# A nanobody meets the helices of a Bacillus anthracis protein

The starting design is a 120-residue nanobody that sits against a mostly helical patch of its target, the uncharacterized protein pXO2-61/BXB0075/GBAA_pXO2_0075 from Bacillus anthracis. Every structure and binding outcome here is computed, and none is measured.

Target sequence: MEEIKCLLCRYLKERQEKFISDWKKKVIIRERDPYKEEIIKNGEHLLSAFIMYLKEEISLQEIEITSKKIARERIDAKVNIAEFIHNTNVAKIEIMNILTLLNPDLQQYQALVKKINQFFDHLIYYTVHSYYEQKA

Starting binder: EVQLLESGGGEVQPGGSLRLSCAASGFTVSNNDMSWYRQAPGKQREWVSVIWKGGETEYAESVKGRFTISRDNAKNTLYLQMSSLRAEDTAVYYCARGLLFSNRDKRASWGQGTLVTVKP

In silico complex, binder last:
Amino acid sequence: MEEIKCLLCRYLKERQEKFISDWKKKVIIRERDPYKEEIIKNGEHLLSAFIMYLKEEISLQEIEITSKKIARERIDAKVNIAEFIHNTNVAKIEIMNILTLLNPDLQQYQALVKKINQFFDHLIYYTVHSYYEQKA
Amino acid sequence: EVQLLESGGGEVQPGGSLRLSCAASGFTVSNNDMSWYRQAPGKQREWVSVIWKGGETEYAESVKGRFTISRDNAKNTLYLQMSSLRAEDTAVYYCARGLLFSNRDKRASWGQGTLVTVKP
């Protein structure tokens, strides 16, 4: 568990720029979105947060409060929250592809899938929840 | 160079109050998100509170209702007013620019922090 978690962290850390570059090619960012640069910055910060979460250096609580800020930006931009969900799932799918590439055994795979799901489920839930809570 | 200097810690009885200060230099507090973290002996550092540059605040559930984050833009200083202190609040408290995963400052710029001890 610790060995494959360390491999995933190192792989992502060494390739952060490439990861973000590939991610940017697949995301939905409207040209007139006043937060289009913030979407990219949030993606960079959330990748860093994911790496730190794998290393147990941050908690899901910090992701929750960041989700409230992201939700405010989506409301202010007057865009469908579905774009956020799509863009987030692009990153999750790519991380899952990397995990498969690292070829862990079944036990290691299941443990890391659980952590990946915890992070992304938490991020999506609290962003969507906050989006509708603040919009009310 | 970014520098953050925490002060105001000390020993206090359960239920007591303290106000922590964080003097900032090398950047403007009001133009940045600012946060407090704490680290108890033998435990991982944990997030306590954030004030966004627009003025909105957020708190860890464990301190909500007891702690208040604020800033004085003229003094370029961040504050943490702590009340109803409990033994579990004993820790070294650190301020930071932004949240840790968005902060590009080196760990050395955190300084020594300020120790808060809540006596049993």

Residues are numbered sequentially along each chain, not by an antibody scheme.

In the binder's CDR3 loop, F101 rests against target H45, A49, I63 and T66, with binder S102 also touching H45. Binder W47, W52, E58 and L99 gather around target I65. Binder D33 and E58 form salt bridges with target K69 and K68 respectively, and the framework adds hydrogen bonds.

Each mutant is built on the running best and compared with it.

## CDR3 and CDR2 against the helices

Problem: Is Y to S at position 59, F to L at 101 and S to H at 102 a mutant I'd regret ordering?

Solution: Probably; predicted binding gets far worse. Binder Y59 only grazes target Q61, while F101 has broad contacts, and the mutant cannot be placed reliably. Leucine may be too small to replace the ring, though the other edits could contribute.

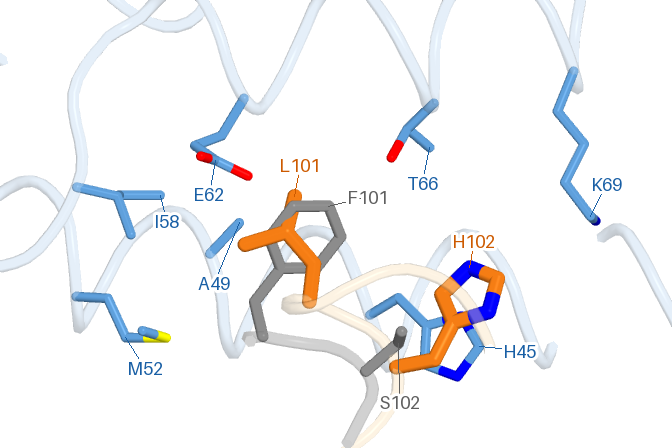
F to L at 101 and S to H at 102 near target H45, A49 and T66, with old side chains gray, new ones orange and target residues blue. Each close-up shows one of several predicted models, with close polar atoms joined by dashes; only those that persist from model to model count as bonds in the text.

Problem: Does binding get worse or better with E to I at position 56, S to T at 102 and R to K at 107?

Solution: Far better, the prediction says. Binder position 56 goes from no stable contact to lying against target R72, plausibly because isoleucine suits the arginine's hydrocarbon stem. Binder 102 still touches target H45, 107 stays uninvolved, and binder D33 loses its bridge to target K69. No edit earns the credit alone, and all three enter the running best.

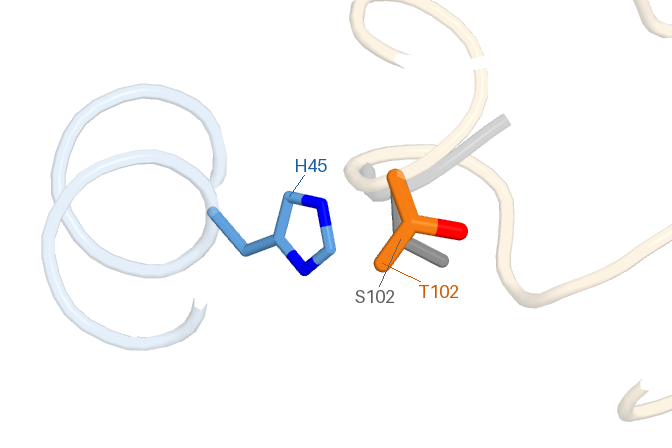
S to T at 102 beside target H45.

Problem: If we make I to D at position 56, L to K at 100 and F to P at 101, do we lose affinity?

Solution: Yes, predicted affinity falls sharply. Binder I56 leans on target R72, L100 on target M52 and I58, and F101 now on target H45, S48, A49, I58 and T66. Replacing all three leaves no trustworthy pose, perhaps because so much hydrophobic contact goes at once.

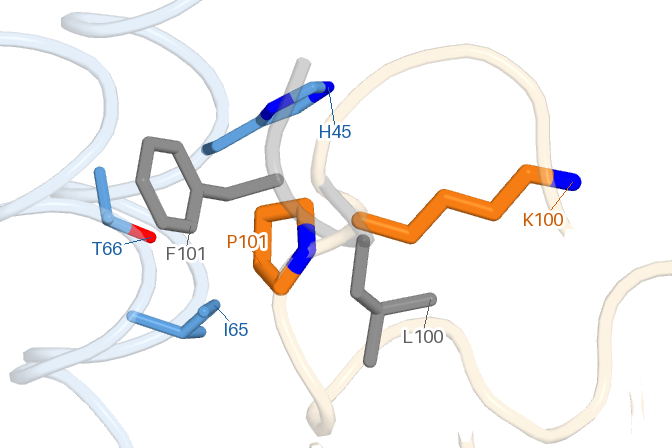
F to P at 101 and L to K at 100, with the old binder overlaid on the new pose near target H45, I65 and T66.

Problem: Is W to F at position 52, with L to W at 100 and F to Y at 101, affinity-enhancing, affinity-reducing or affinity-neutral?

Solution: Strongly affinity-reducing, as modelled. Binder W52, which covers target I65 and K69, shrinks, while L100 grows and F101 gains a hydroxyl. No convincing arrangement emerges, which suggests that aromatic character alone is not enough and shape matters.

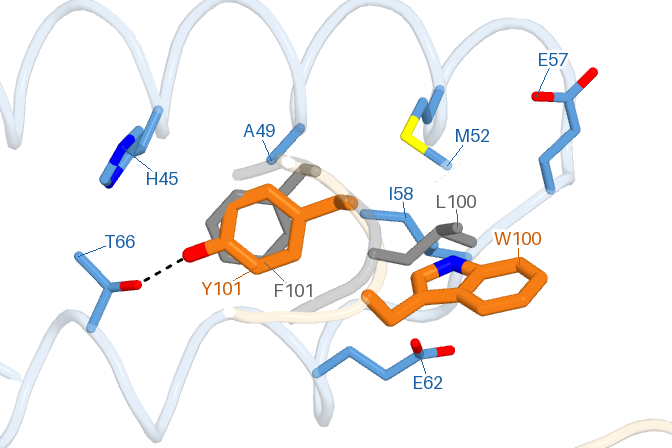
F to Y at 101 and L to W at 100 near target H45, M52 and I58.

## Loop edges and the CDR3 contact patch

Problem: Is K to S at position 53, with R to P at 104 and K to S at 107, a gain, a loss or neutral?

Solution: Neutral, by prediction, so the edits are left behind. Binder 104 gives up a glancing touch on target S48, and 53 and 107 have no lasting contact before or after. Binder L100 also slips off target M52, apparently at little cost.

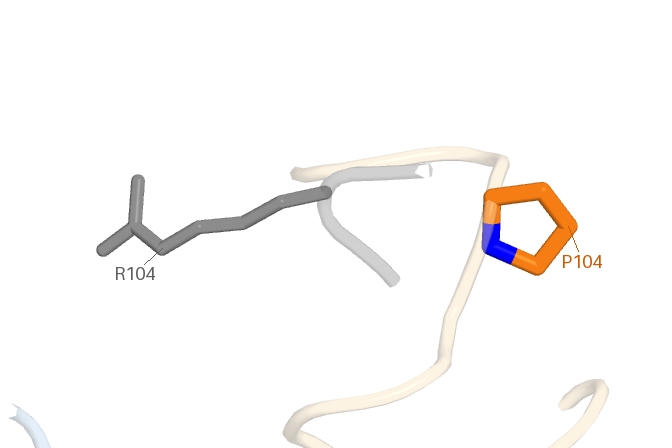
R to P at 104, with the old binder overlaid on the new pose and no target residue close enough to draw.

Problem: How do V to F at position 29 and K to P at 106 affect the thermodynamic favourability of binding?

Solution: It is predicted to be essentially unaffected. Neither position engages the target in either form. Binder R104 picks up a salt bridge to target E44 without evident benefit, and the running best stands.

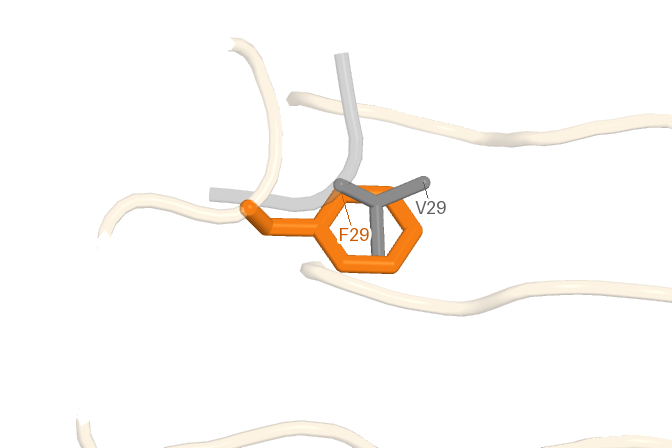
V to F at 29, with no target residue near enough to show.

Problem: Would I regret ordering N to T at position 32, I to D at 56 and F to P at 101?

Solution: Probably; binding is expected to get much worse. Binder N32 has no regular target partner, so suspicion falls on losing I56 against target R72 and the F101 ring against the helices. The mutant's placement is too uncertain to reveal new contacts.

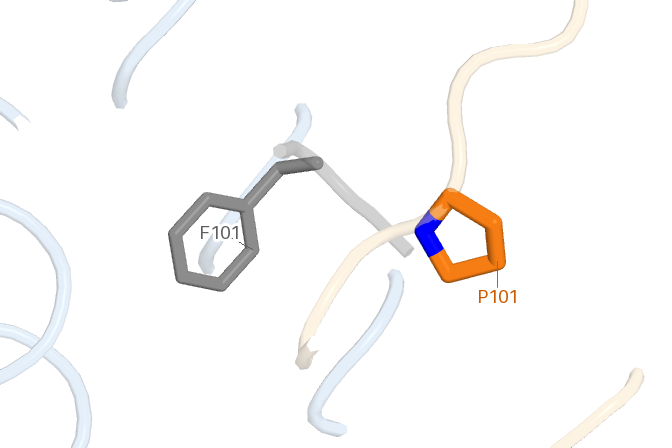
F to P at 101, with the old binder overlaid on the new pose and no target residue within drawing range.

Problem: Can you tell me whether binding gets worse or better with L to K at position 100 and K to P at 106?

Solution: Most likely neither, by prediction. Like leucine, binder K100 lies along target I58, but it swaps target M52 for a hydrogen bond to the target E57 backbone. Binder Y37 gains packing with target E62 and R104 bridges to target E44, while Q44 loses its hydrogen bond to the target E56 backbone. These changes may cancel, and the mutant is set aside.

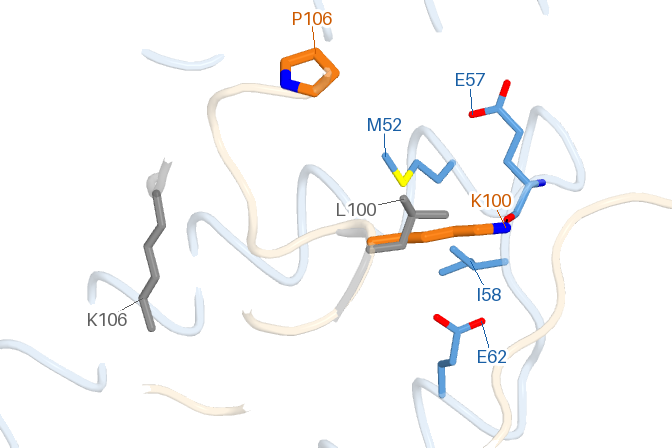
L to K at 100 and K to P at 106, with target M52, E57, I58 and E62.

Problem: Do we lose affinity with N to T at position 32, F to P at 101 and T to S at 102?

Solution: Yes, computed affinity falls steeply, and no reliable pose remains. This time binder I56 is intact, and serine at 102 already sits against target H45 in the starting design. That points to proline at 101, which removes the aromatic ring and constrains the backbone, although it is not tested alone.

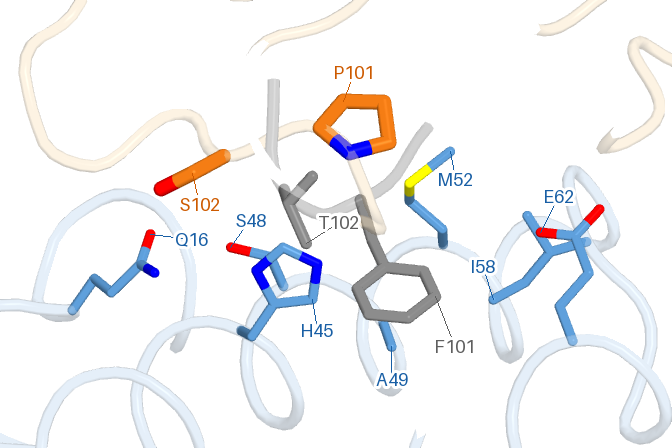
F to P at 101 and T to S at 102 near target H45, S48 and A49.

Problem: How would you categorise the effect on affinity of K to S at position 53 and L to A at 100?

Solution: Affinity-neutral in the prediction, so the running best stays. Binder 53 remains out of contact, and A100 only brushes target M52, I58 and E62, suggesting leucine's bulk is dispensable. Elsewhere, binder F101 loses target I58 and binder K64 nears the like-charged target K68. New contacts from binder Y37 to target E62 and binder E58 to target R72 may compensate.

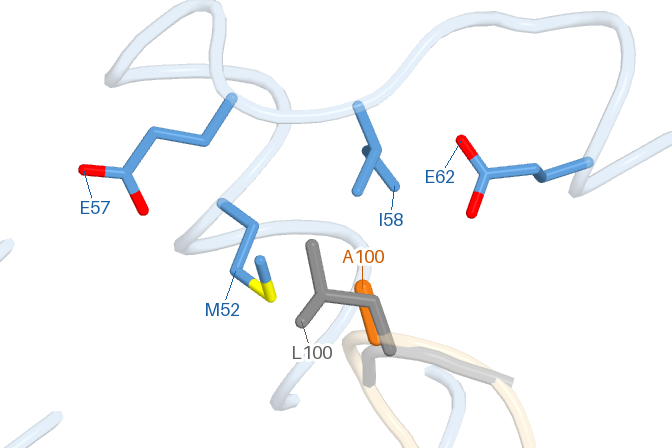
L to A at 100 beside target M52, I58 and E62.

Problem: Gain, loss or neutral: which label fits L to K at position 100 with R to P at 104?

Solution: A slight predicted gain, and both edits join the running best. Binder K100 again touches target I58 and bonds to the target E57 backbone, while P104 leaves target S48 and binder Q44 loses its hydrogen bond. Each edit has appeared in a neutral mutant, and the contacts do not explain why this pairing does better.

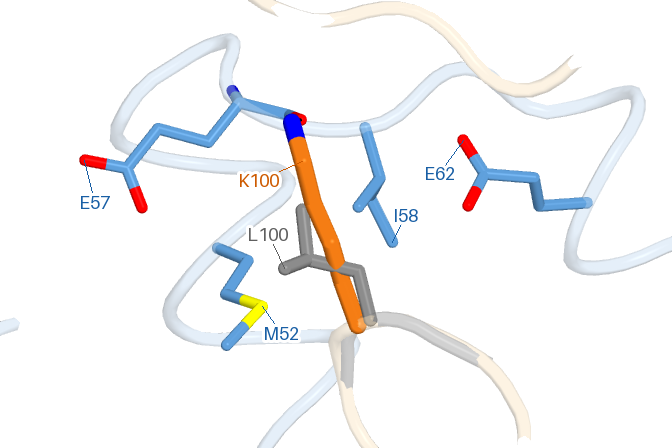
L to K at 100 beside target E57 and I58.

## CDR2 and the target's basic stretch

Problem: What happens to the favourability of binding with I to S at position 56, E to D at 58 and T to F at 102?

Solution: It goes down in the prediction. Binder S56 keeps touching target R72 and adds a hydrogen bond, and F102 stays on target H45. The shorter binder D58 leaves target I65 and moves its salt bridge from target K68 to R72.

Although binder K100 gains a bridge to target E62, Y37 loses its hydrogen bond there and W47 loses target Q61 and E62. Binder K53 and K64 also approach target K41 and K68. Looser framework contact and charge repulsion may outweigh the new bonds.

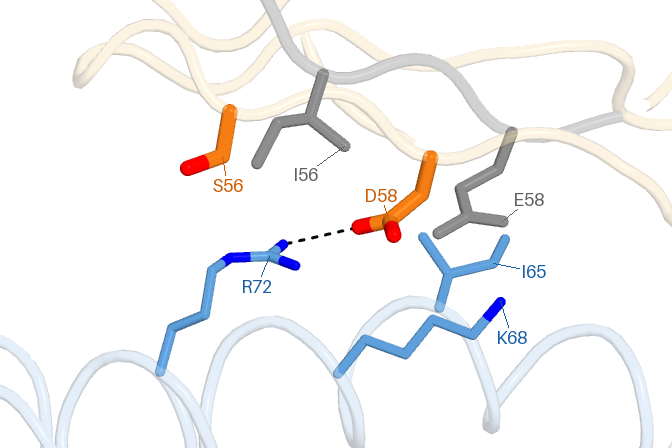
E to D at 58 and I to S at 56 near target I65, K68 and R72.

Problem: Is I to R at position 56, Y to L at 59 and F to T at 101 an order I'd regret?

Solution: Probably; modelled binding is far worse, with no dependable pose. Binder Y59 only skims target Q61, but F101 by now spans target H45, S48, A49, M52, I58, I63 and T66, which threonine is unlikely to cover. Arginine at 56 may also repel target R72.

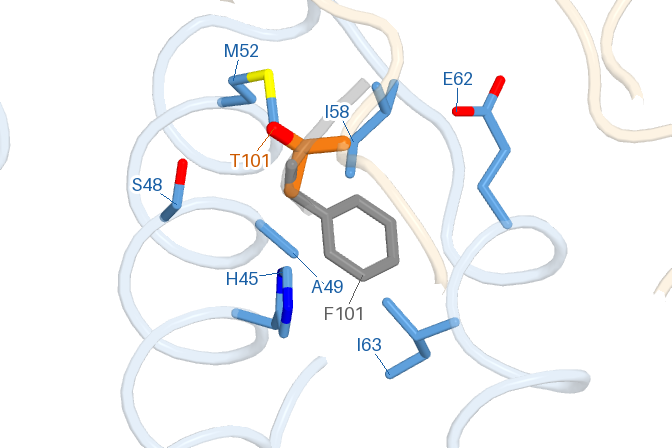
F to T at 101 among target H45, A49, M52 and I63.

Problem: Does binding get worse or better with K to S at position 53, G to D at 54 and A to D at 108?

Solution: Slightly better, as predicted, and this becomes the running best. Where glycine has no stable contact, binder D54 forms a salt bridge with target R72, and binder D33 regains its bridge to target K69. Positions 53 and 108 stay out of contact. A more negative binder plausibly suits this positive stretch, though the edits are not separated.

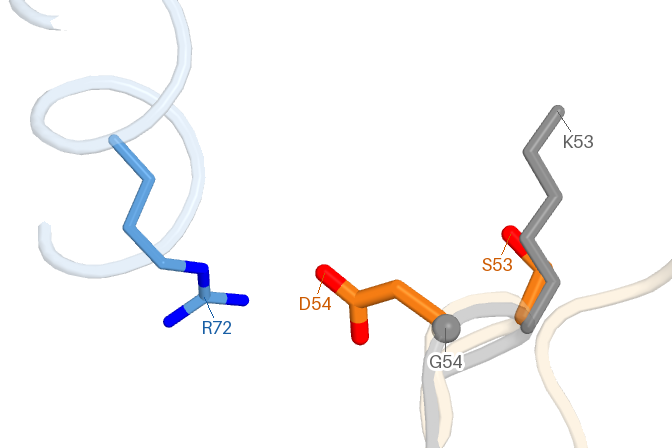
G to D at 54 and K to S at 53, with target R72.

Problem: If we make D to R at position 33, W to Y at 52 and D to Y at 54, do we lose affinity?

Solution: Yes, predicted affinity drops heavily, and the binder has no credible placement. The edits remove the acids paired with target K69 and R72 and shrink the ring over target I65. Arginine at 33 would probably also repel target K69.

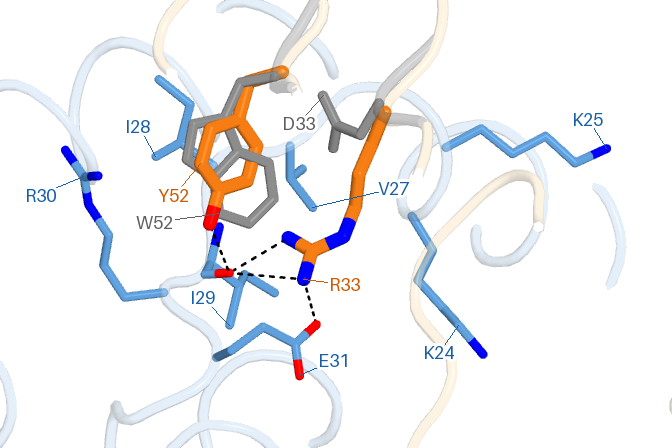
W to Y at 52 and D to R at 33, with the old binder overlaid on the new pose near target K24, I28 and E31.

## The whole interface

The overall best design is predicted to bind far better than the start, with a confidently modelled interface. In CDR2 it carries K to S at position 53, G to D at 54 and E to I at 56. In CDR3 it carries L to K at 100, S to T at 102, R to P at 104, R to K at 107 and A to D at 108.

Final binder: EVQLLESGGGEVQPGGSLRLSCAASGFTVSNNDMSWYRQAPGKQREWVSVIWSDGITEYAESVKGRFTISRDNAKNTLYLQMSSLRAEDTAVYYCARGLKFTNPDKKDSWGQGTLVTVKP

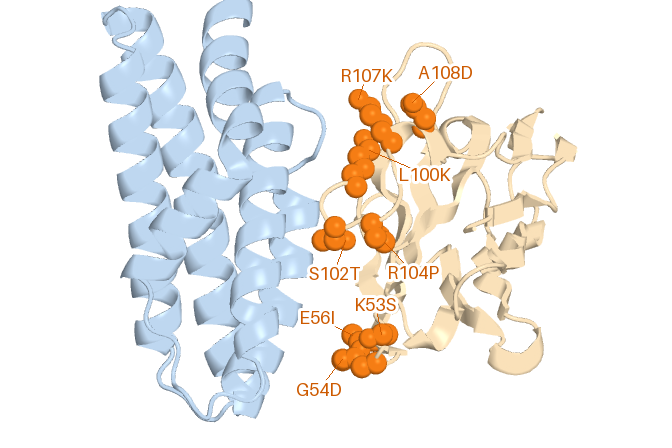
The final complex, with the target pale blue, the binder pale orange and side chains that differ from the start as orange spheres.

The predictions favor phenylalanine at binder 101, filling the patch around target H45, A49, M52 and I63. Every mutant that replaces it fares far worse, though always alongside other edits. Beside it, T102 rests on target H45, while position 100 tolerates leucine, alanine or lysine.

They also favor hydrophobic cover on target I65, from binder W47, W52 and L99, and acids facing the target's basic stretch: binder D33 to target K69, binder E58 to target K68 and binder D54 to target R72. Isoleucine at binder 56 adds nonpolar contact with that arginine.

On this computed evidence, avoid replacing F101 or W52, stripping out those acids, or loosening the hold of binder Y37 and W47 on target E62. Peripheral binder positions such as 29, 53, 104, 106 and 107 appear much freer to vary.